# Mutating a nanobody against a Pseudomonas DUF2511 protein

The target is a DUF2511 domain-containing protein from Pseudomonas.

Target sequence: MIQGLKFTVITVCVLAAFNCAAGTKTQTVSRVDFAEAWPFTVDSVDLTCEGPSPKALARTDDGTVYALNGSARSAAKSRGWADGRDITKPSPTMPSVKMDYSNIVQIAQELCQGS

Starting nanobody binder, numbered sequentially along its chain: EVQLVESGGGLVQPGGSLRLSCAASGRTSSLQLMAWFRQAPGQEREFVAGINLKSGRTLYADSVRGRFTNSRDNSKNTLYLQMNSLRAEDTAVYYCAATLIPNLLLIQRPERIHYWGQGTLVTVSS

The two are predicted to dock like this:
């Protein structure tokens, strides 16, 4: 029962080392989680966060890291991050703007919390 | 940050009733789903009941369907669990849970929960 679940906080620690790059929390989110509200052009992303000015980040399967919030975007040039809006779909109700992903930013920001 | 605070646990006889409350505070506007989980000694935390905060749709574990009812006070950011026809196997610590993920079918997965309460003990005993 305490199976793959443990493991929301250590998903990237698939390696059996107990030192699992400790402290780096990730959460995968995908189209299934959000259904029609899924905002990205890819099917899933791995969310991470860098604090203390929480920088919300998404990594795609090809290894590219995308900045999701203003704090992350301001550091993106020096960190080699792309802009999350580059992988965000146009809003179905207002096609001139991108879909909202504020829930996903909040999910990522929670990964910066002490637990 | 979201804080969830449960109340209403206690000792009750088999066949009795109890109502749990969960008050949510903080950055609650982005919450999509809330749920109750429970954990008996020596067991995994298990899903009890969930509700979609936008639509009001509910989902229940088979073991509680027909006996437990989720409801919500729209004016107070409070989730209730009405527990009727209580049995000894309902004895557990009950946890309020909330998630930013909108797919109700996934509420049953603890790894999709972003916020947990501290728990409130329910004891069903003669």
């Amino acid at each position: 029962m305490i199976q793959g679940l443990k493991f929301t906080v250590i998903t990237v620690c698939v390696l059996a080392a107990f030192n699992c790059a400790a402290g780096t929390k990730t959460q995968t989110v995908s189209r299934v989680d959000f259904a029609e509200a899924w905002p990205f052009t890819v099917d899933s992303v791995d969310l991470t966060c860098e604090g203390p000015s929480p920088k919300a980040l998404a990594r795609t399967d090809d290894g590219t890291v995308y900045a999701l919030n203003g704090s992350a975007r301001s550091a993106a040039k020096s960190r080699g991050w792309a802009d999350g809006r580059d992988i965000t779909k146009p809003s179905p109700t207002m096609p001139s703007v991108k879909m909202d992903y504020s829930n996903i930013v909040q999910i990522a920001q929670e990964l910066c919390q002490g637990s | 940050e979201v804080q969830l605070v449960e109340s209403g646990g206690g000792l009750v006889q088999p066949g009795g009733s109890l109502r749990l409350s969960c008050a949510a505070s903080g950055r609650t506007s982005s919450l999509q789903l809330m749920a109750w989980f429970r954990q008996a000694p020596g067991q995994e935390r298990e899903f009890v009941a969930g509700i979609n905060l936008k639509s009001g749709r509910t989902l229940y574990a088979d073991s509680v369907r027909g006996r437990f009812t989720n409801s919500r006070d729209n004016s107070k950011n409070t989730l209730y669990l009405q527990m009727n026809s209580l049995r000894a196997e309902d004895t557990a610590v009950y946890y309020c849970a909330a998630t930013l993920i909108p797919n109700l079918l996934l509420i049953q997965r603890p790894e999709r929960i972003h916020y947990w309460g501290q728990g409130t003990l329910v004891t069903v005993s003669s």

All structures and binding effects described here are predicted by computation, and none has been measured.

## R112M+Y115R

Problem: In the binder's CDR3, Arg112 forms a salt bridge with target Asp33 and hydrogen-bonds to the target's Thr28 backbone. Binder Tyr115 hydrogen-bonds to target Gln106 and Glu110. Relative to the starting design, is R112M+Y115R predicted to bind more tightly or more loosely?

Solution: Much more loosely, with no reliable placement on the target. Methionine cannot form the salt bridge, though either mutation could be responsible. The start remains the running best.

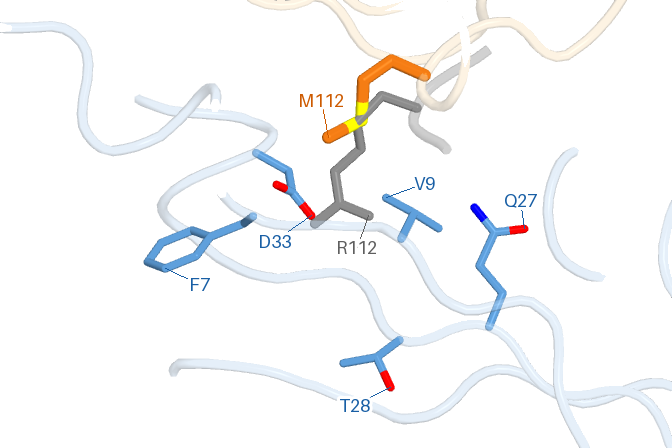
R112M near target Gln27, Thr28 and Asp33, with the old side chain gray, the new one orange and target residues blue. Throughout, dashed lines are the polar contacts of just the one model drawn; the text counts only contacts that most of the models share.

## I101V+R112P+Y115E

Problem: Binder Ile101, also in CDR3, rests against target Asp33 and Phe34. Would shortening it while replacing Arg112 and Tyr115 strengthen the modelled grip?

Solution: No, the predicted grip is far weaker, and no convincing complex emerges. Proline removes a positive charge and restricts the backbone, while glutamate may repel target Glu110. Their separate effects are unknown.

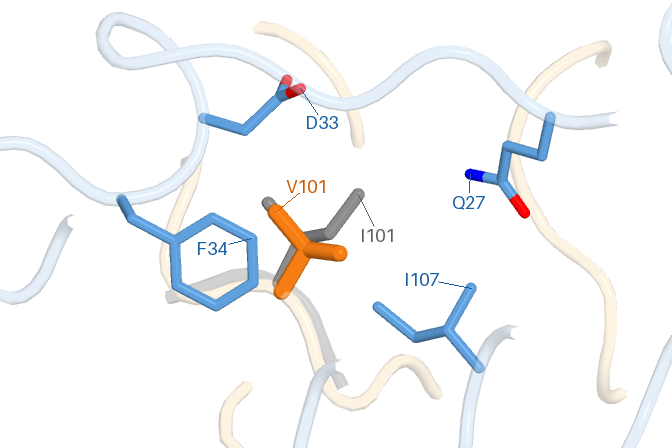
I101V, laid onto the earlier design's pose, with target Gln27, Asp33, Phe34 and Ile107.

## L106P+H114Y+Y115Q

Problem: Alongside Tyr115, this mutant changes two more binder CDR3 residues. Leu106 lies against target Val32 and Asp33, and His114 hydrogen-bonds to target Gln27 and touches target Ile107. Predicted gain, loss or no change?

Solution: A large loss, leaving the binding mode uncertain. Proline may distort the loop, and the other replacements may misplace hydrogen bonds.

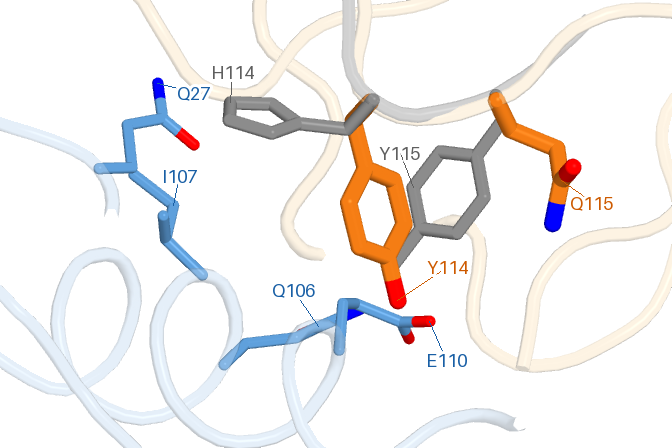
H114Y+Y115Q, laid onto the earlier design's pose, with target Gln27, Gln106, Ile107 and Glu110.

## L100K

Problem: Binder Leu100 in CDR3 nestles against Gln106 and Ile107 on a target helix and makes a backbone hydrogen bond with target Asn103. What verdict do you expect for L100K?

Solution: Strongly unfavourable; predicted binding falls, and no dependable pose is found. This spot probably needs leucine's compact, nonpolar shape, which a long, charged lysine lacks.

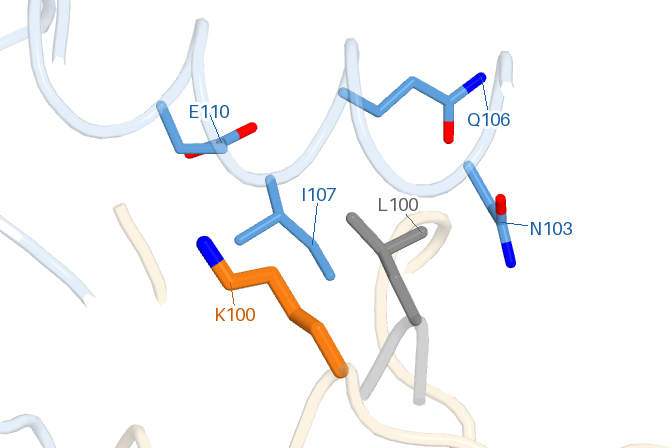
L100K with target Asn103, Gln106, Ile107 and Glu110.

## R112N

Problem: Here binder Arg112, the partner of target Asp33 and Thr28, changes alone. Does R112N disrupt the predicted association?

Solution: Yes, severely, and the model cannot place the binder with confidence. Asparagine is polar but short and neutral. Together with the methionine and proline mutants, this suggests that arginine's reach and charge matter.

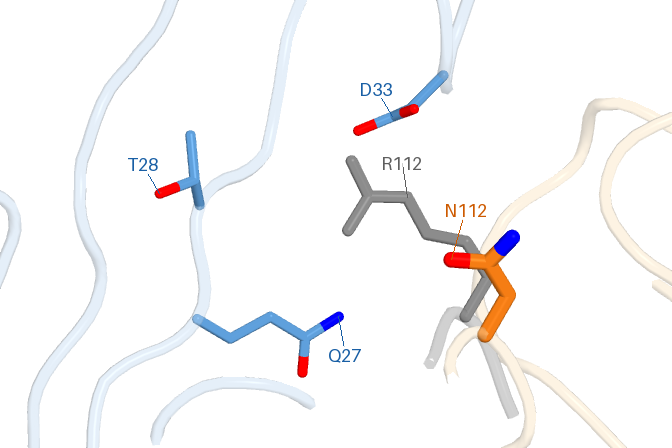
R112N with target Gln27, Thr28 and Asp33.

## P102N+Y115K

Problem: Binder Pro102 in CDR3 sits against target Phe34, and binder Tyr115 bonds to target Gln106 and Glu110. Relative to the running best, still the start, is P102N+Y115K a tighter or looser binder in the model?

Solution: Far looser, without a trustworthy pose. Asparagine gives up proline's rigidity and nonpolar surface, and lysine loses the aromatic ring. Either could explain the result.

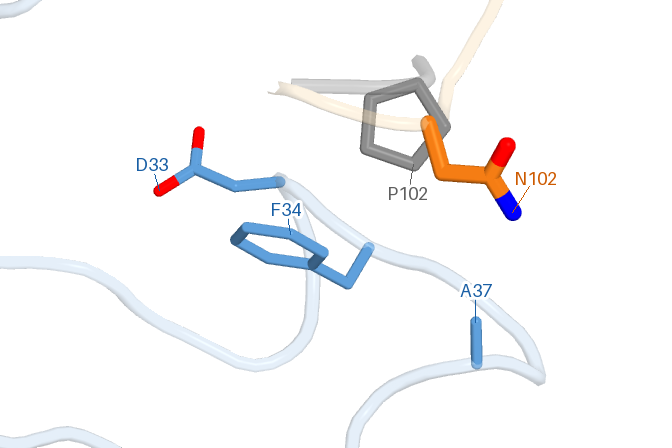
P102N with target Asp33, Phe34 and Ala37.

## L106R

Problem: Binder Leu106 touches both the nonpolar Val32 and the acidic Asp33 of the target. Would L106R strengthen the predicted grip?

Solution: Yes, modelled binding strengthens, and this mutant becomes the running best. Arg106 still lies against Val32 and adds a salt bridge to Asp33, although binder Arg27 slips away from target Gln106. Arginine probably suits both neighbours, offering a hydrocarbon stem to one and a positive tip to the other.

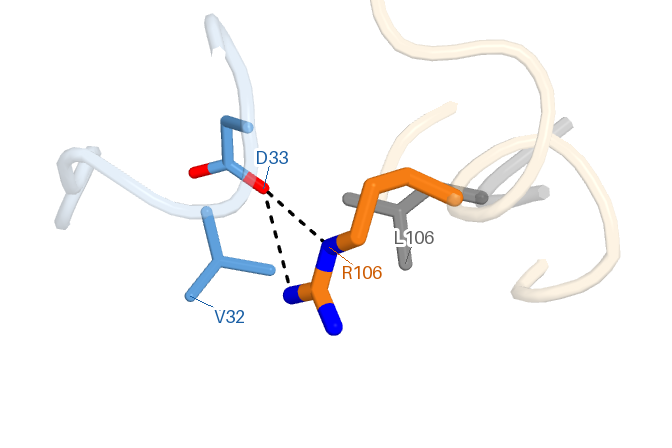
L106R with target Val32 and Asp33.

## S30K+Q32E

Problem: In the binder's CDR1, Ser30 hydrogen-bonds to target Gln106, while Gln32 only grazes target Asn103. Do you expect a gain, a loss or no change from S30K+Q32E?

Solution: A predicted gain, giving a new running best. Lys30 hydrogen-bonds to target Ser102, makes a backbone hydrogen bond with target Asn103, and lies along Asn103 and Gln106. Glu32 stays peripheral. Lysine's reach is a plausible cause, but neither mutation is tested alone.

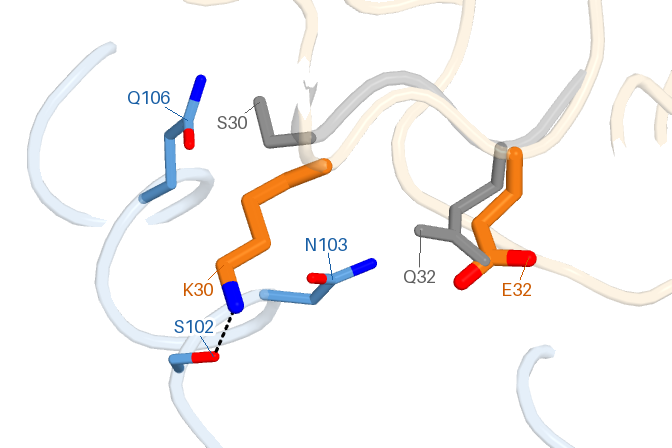
S30K+Q32E with target Ser102, Asn103 and Gln106.

## T28I+R57E+T99S

Problem: Binder Thr28 in CDR1, Arg57 in CDR2 and Thr99 in CDR3 make no lasting contact with the target. What verdict would you give T28I+R57E+T99S?

Solution: Favourable; predicted binding goes up, and all three mutations join the running best. The new residues make no steady contact either, so the interface does not explain the gain.

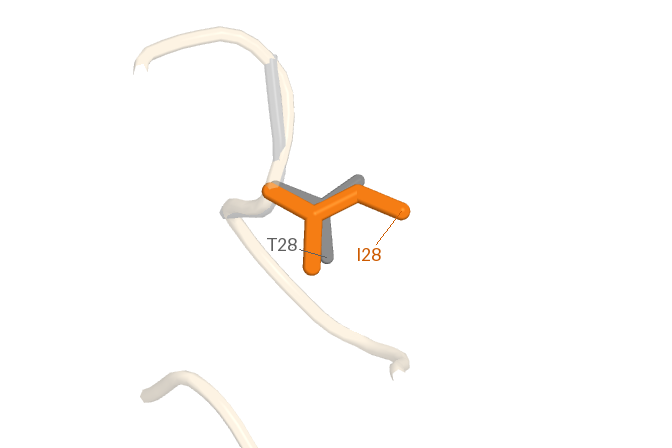
T28I, with no target residue close enough to draw.

## L100Y

Problem: Binder Leu100 still sits against target Gln106 and Ile107, with a backbone hydrogen bond to target Asn103. Does L100Y disrupt the modelled association?

Solution: Yes, badly, so leucine stays. Tyr100 reaches Gln106 and Ile107, but the pose shifts and the backbone bond disappears. Binder Lys30 loses its hold on target Asn103, although binder Glu32 gains a hydrogen bond there. As with lysine, a longer, more polar side chain seems to fit poorly.

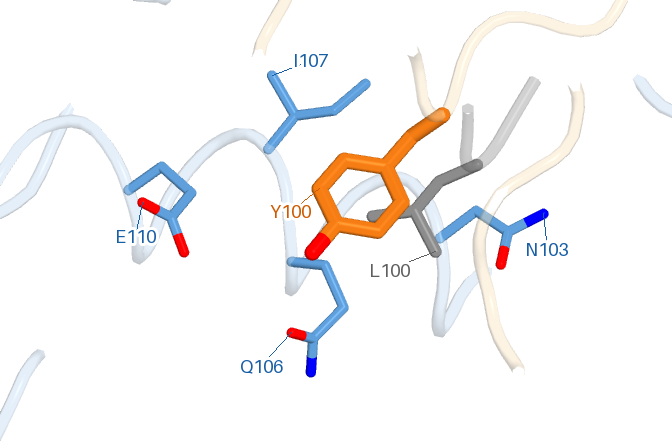
L100Y with target Asn103, Gln106, Ile107 and Glu110.

## I107V

Problem: The binder's own Ile107, in CDR3, has no steady contact with the target. Relative to the running best, is the I107V mutant predicted to be tighter or looser?

Solution: Looser, so it is dropped. Valine makes no steady contact either. At target Asn103, binder Lys30 loses side-by-side contact and binder Glu32 gains a hydrogen bond. Isoleucine may support the loop's shape, but the contacts give no clear cause.

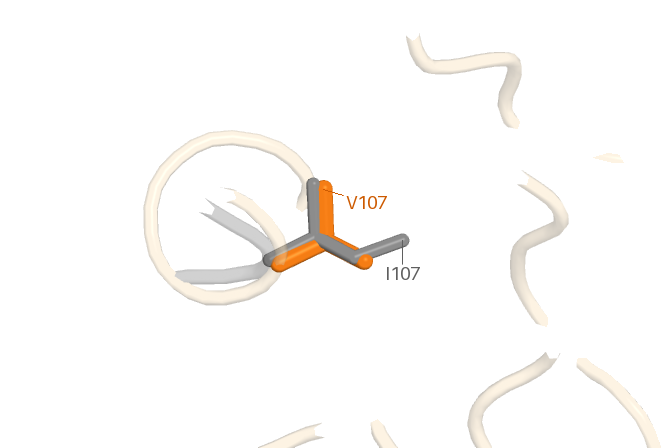
Binder mutation I107V, with no target residue close enough to draw.

## I101F+P102V+N103E

Problem: Binder Ile101 and Pro102 cover target Phe34. The binder's Asn103 hydrogen-bonds to the backbone of target Val32 and pairs backbone to backbone with target Asp33. Would I101F+P102V+N103E strengthen the computed grip?

Solution: No, predicted binding weakens sharply, with no credible pose. Phenylalanine may crowd the site, valine may loosen the loop, and glutamate may repel Asp33.

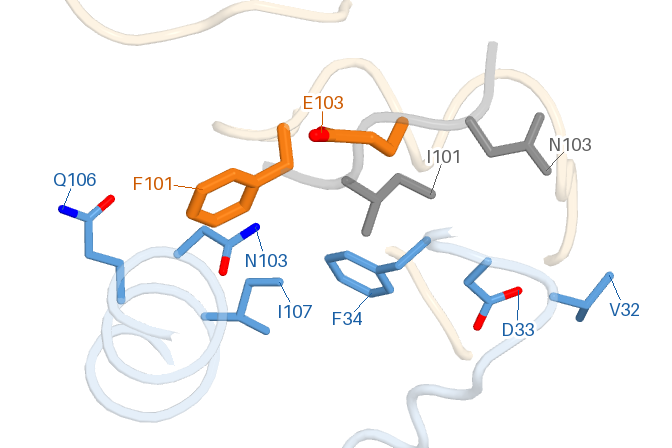
I101F+N103E with target Val32, Asp33, Phe34, Asn103, Gln106 and Ile107.

## Q108R

Problem: Binder Gln108 in CDR3 makes no persistent target contact. Predicted gain, loss or no change from Q108R?

Solution: Essentially no change, and the running best stands. Arg108 finds no steady partner, so its charge probably has little to act on. Binder Lys30 loses some contact with target Asn103, at no evident cost.

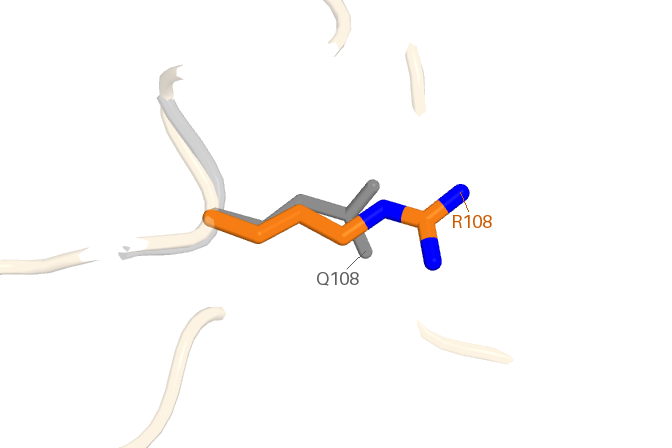
Q108R, with the old binder laid onto the new pose and no target residue close enough to draw.

## E32H+L100Y+E111N

Problem: Binder Glu32 and CDR3 residue Glu111 only brush target Asn103 and Gln27, respectively, while binder Leu100 rests on the target helix. What is your verdict on E32H+L100Y+E111N?

Solution: Very unfavourable; predicted binding goes down, and the mutant is set aside. His32 hydrogen-bonds to target Asn103 and Asn111 remains marginal, but binder positions 30 and 100 again lose their backbone bonds to Asn103. Tyr100 is the likely cause, since it produces a large loss alone.

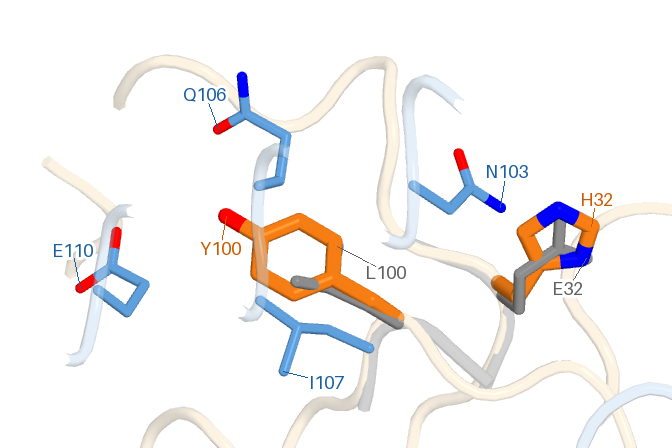
L100Y+E32H with target Asn103, Gln106, Ile107 and Glu110.

## I28V+H114N

Problem: Binder Ile28 has no stable target contact, whereas binder His114 bonds to target Gln27 and leans on target Ile107. Does I28V+H114N disrupt the predicted association?

Solution: Yes, greatly, and neither mutation is kept. Val28 makes no steady contact, and Asn114 only skims target Leu5, Gln27 and Ile107. Losing histidine's ring and hydrogen bond is the likelier explanation, though it is not isolated.

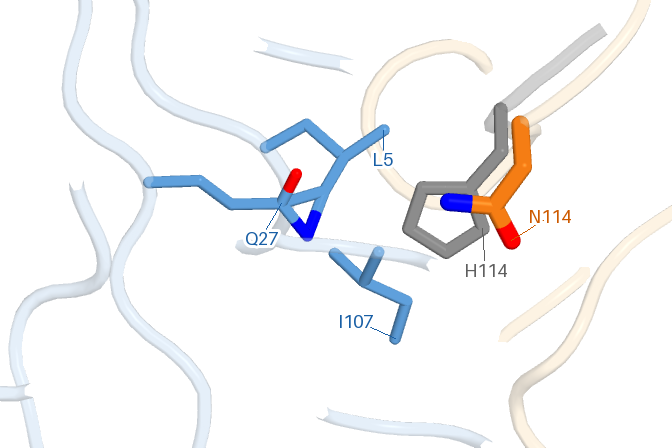
H114N with target Leu5, Gln27 and Ile107.

## The final design

The best design carries T28I+S30K+Q32E+R57E+T99S+L106R. It is predicted to bind far better than the start, with a confidently modelled interface.

Final sequence: EVQLVESGGGLVQPGGSLRLSCAASGRISKLELMAWFRQAPGQEREFVAGINLKSGETLYADSVRGRFTNSRDNSKNTLYLQMNSLRAEDTAVYYCAASLIPNLLRIQRPERIHYWGQGTLVTVSS

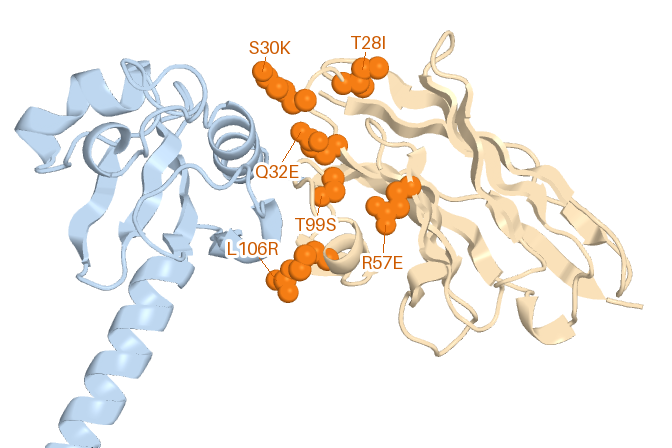
The whole final complex, with the target pale blue, the binder pale orange and side chains that differ from the start as orange spheres.

## What this target wants

Around target Asp33, the predictions favor long, positive side chains at binder positions 106 and 112, with arginine at both. Against target Gln106 and Ile107, they favor a compact, nonpolar leucine at binder position 100. Binder Lys30, introduced together with Glu32, adds contact along that helix.

They also favor keeping binder Ile101 and Pro102 against target Phe34, binder Asn103 on the target's Val32 and Asp33 backbone, and the hydrogen-bonding rings of binder His114 and Tyr115 beside target Gln27 and Glu110. These residues change only in combinations, so their individual importance is less certain.

The predictions argue against lysine or tyrosine at binder position 100, a neutral residue at 112, and shortening binder Ile107, even though it makes no steady contact with the target.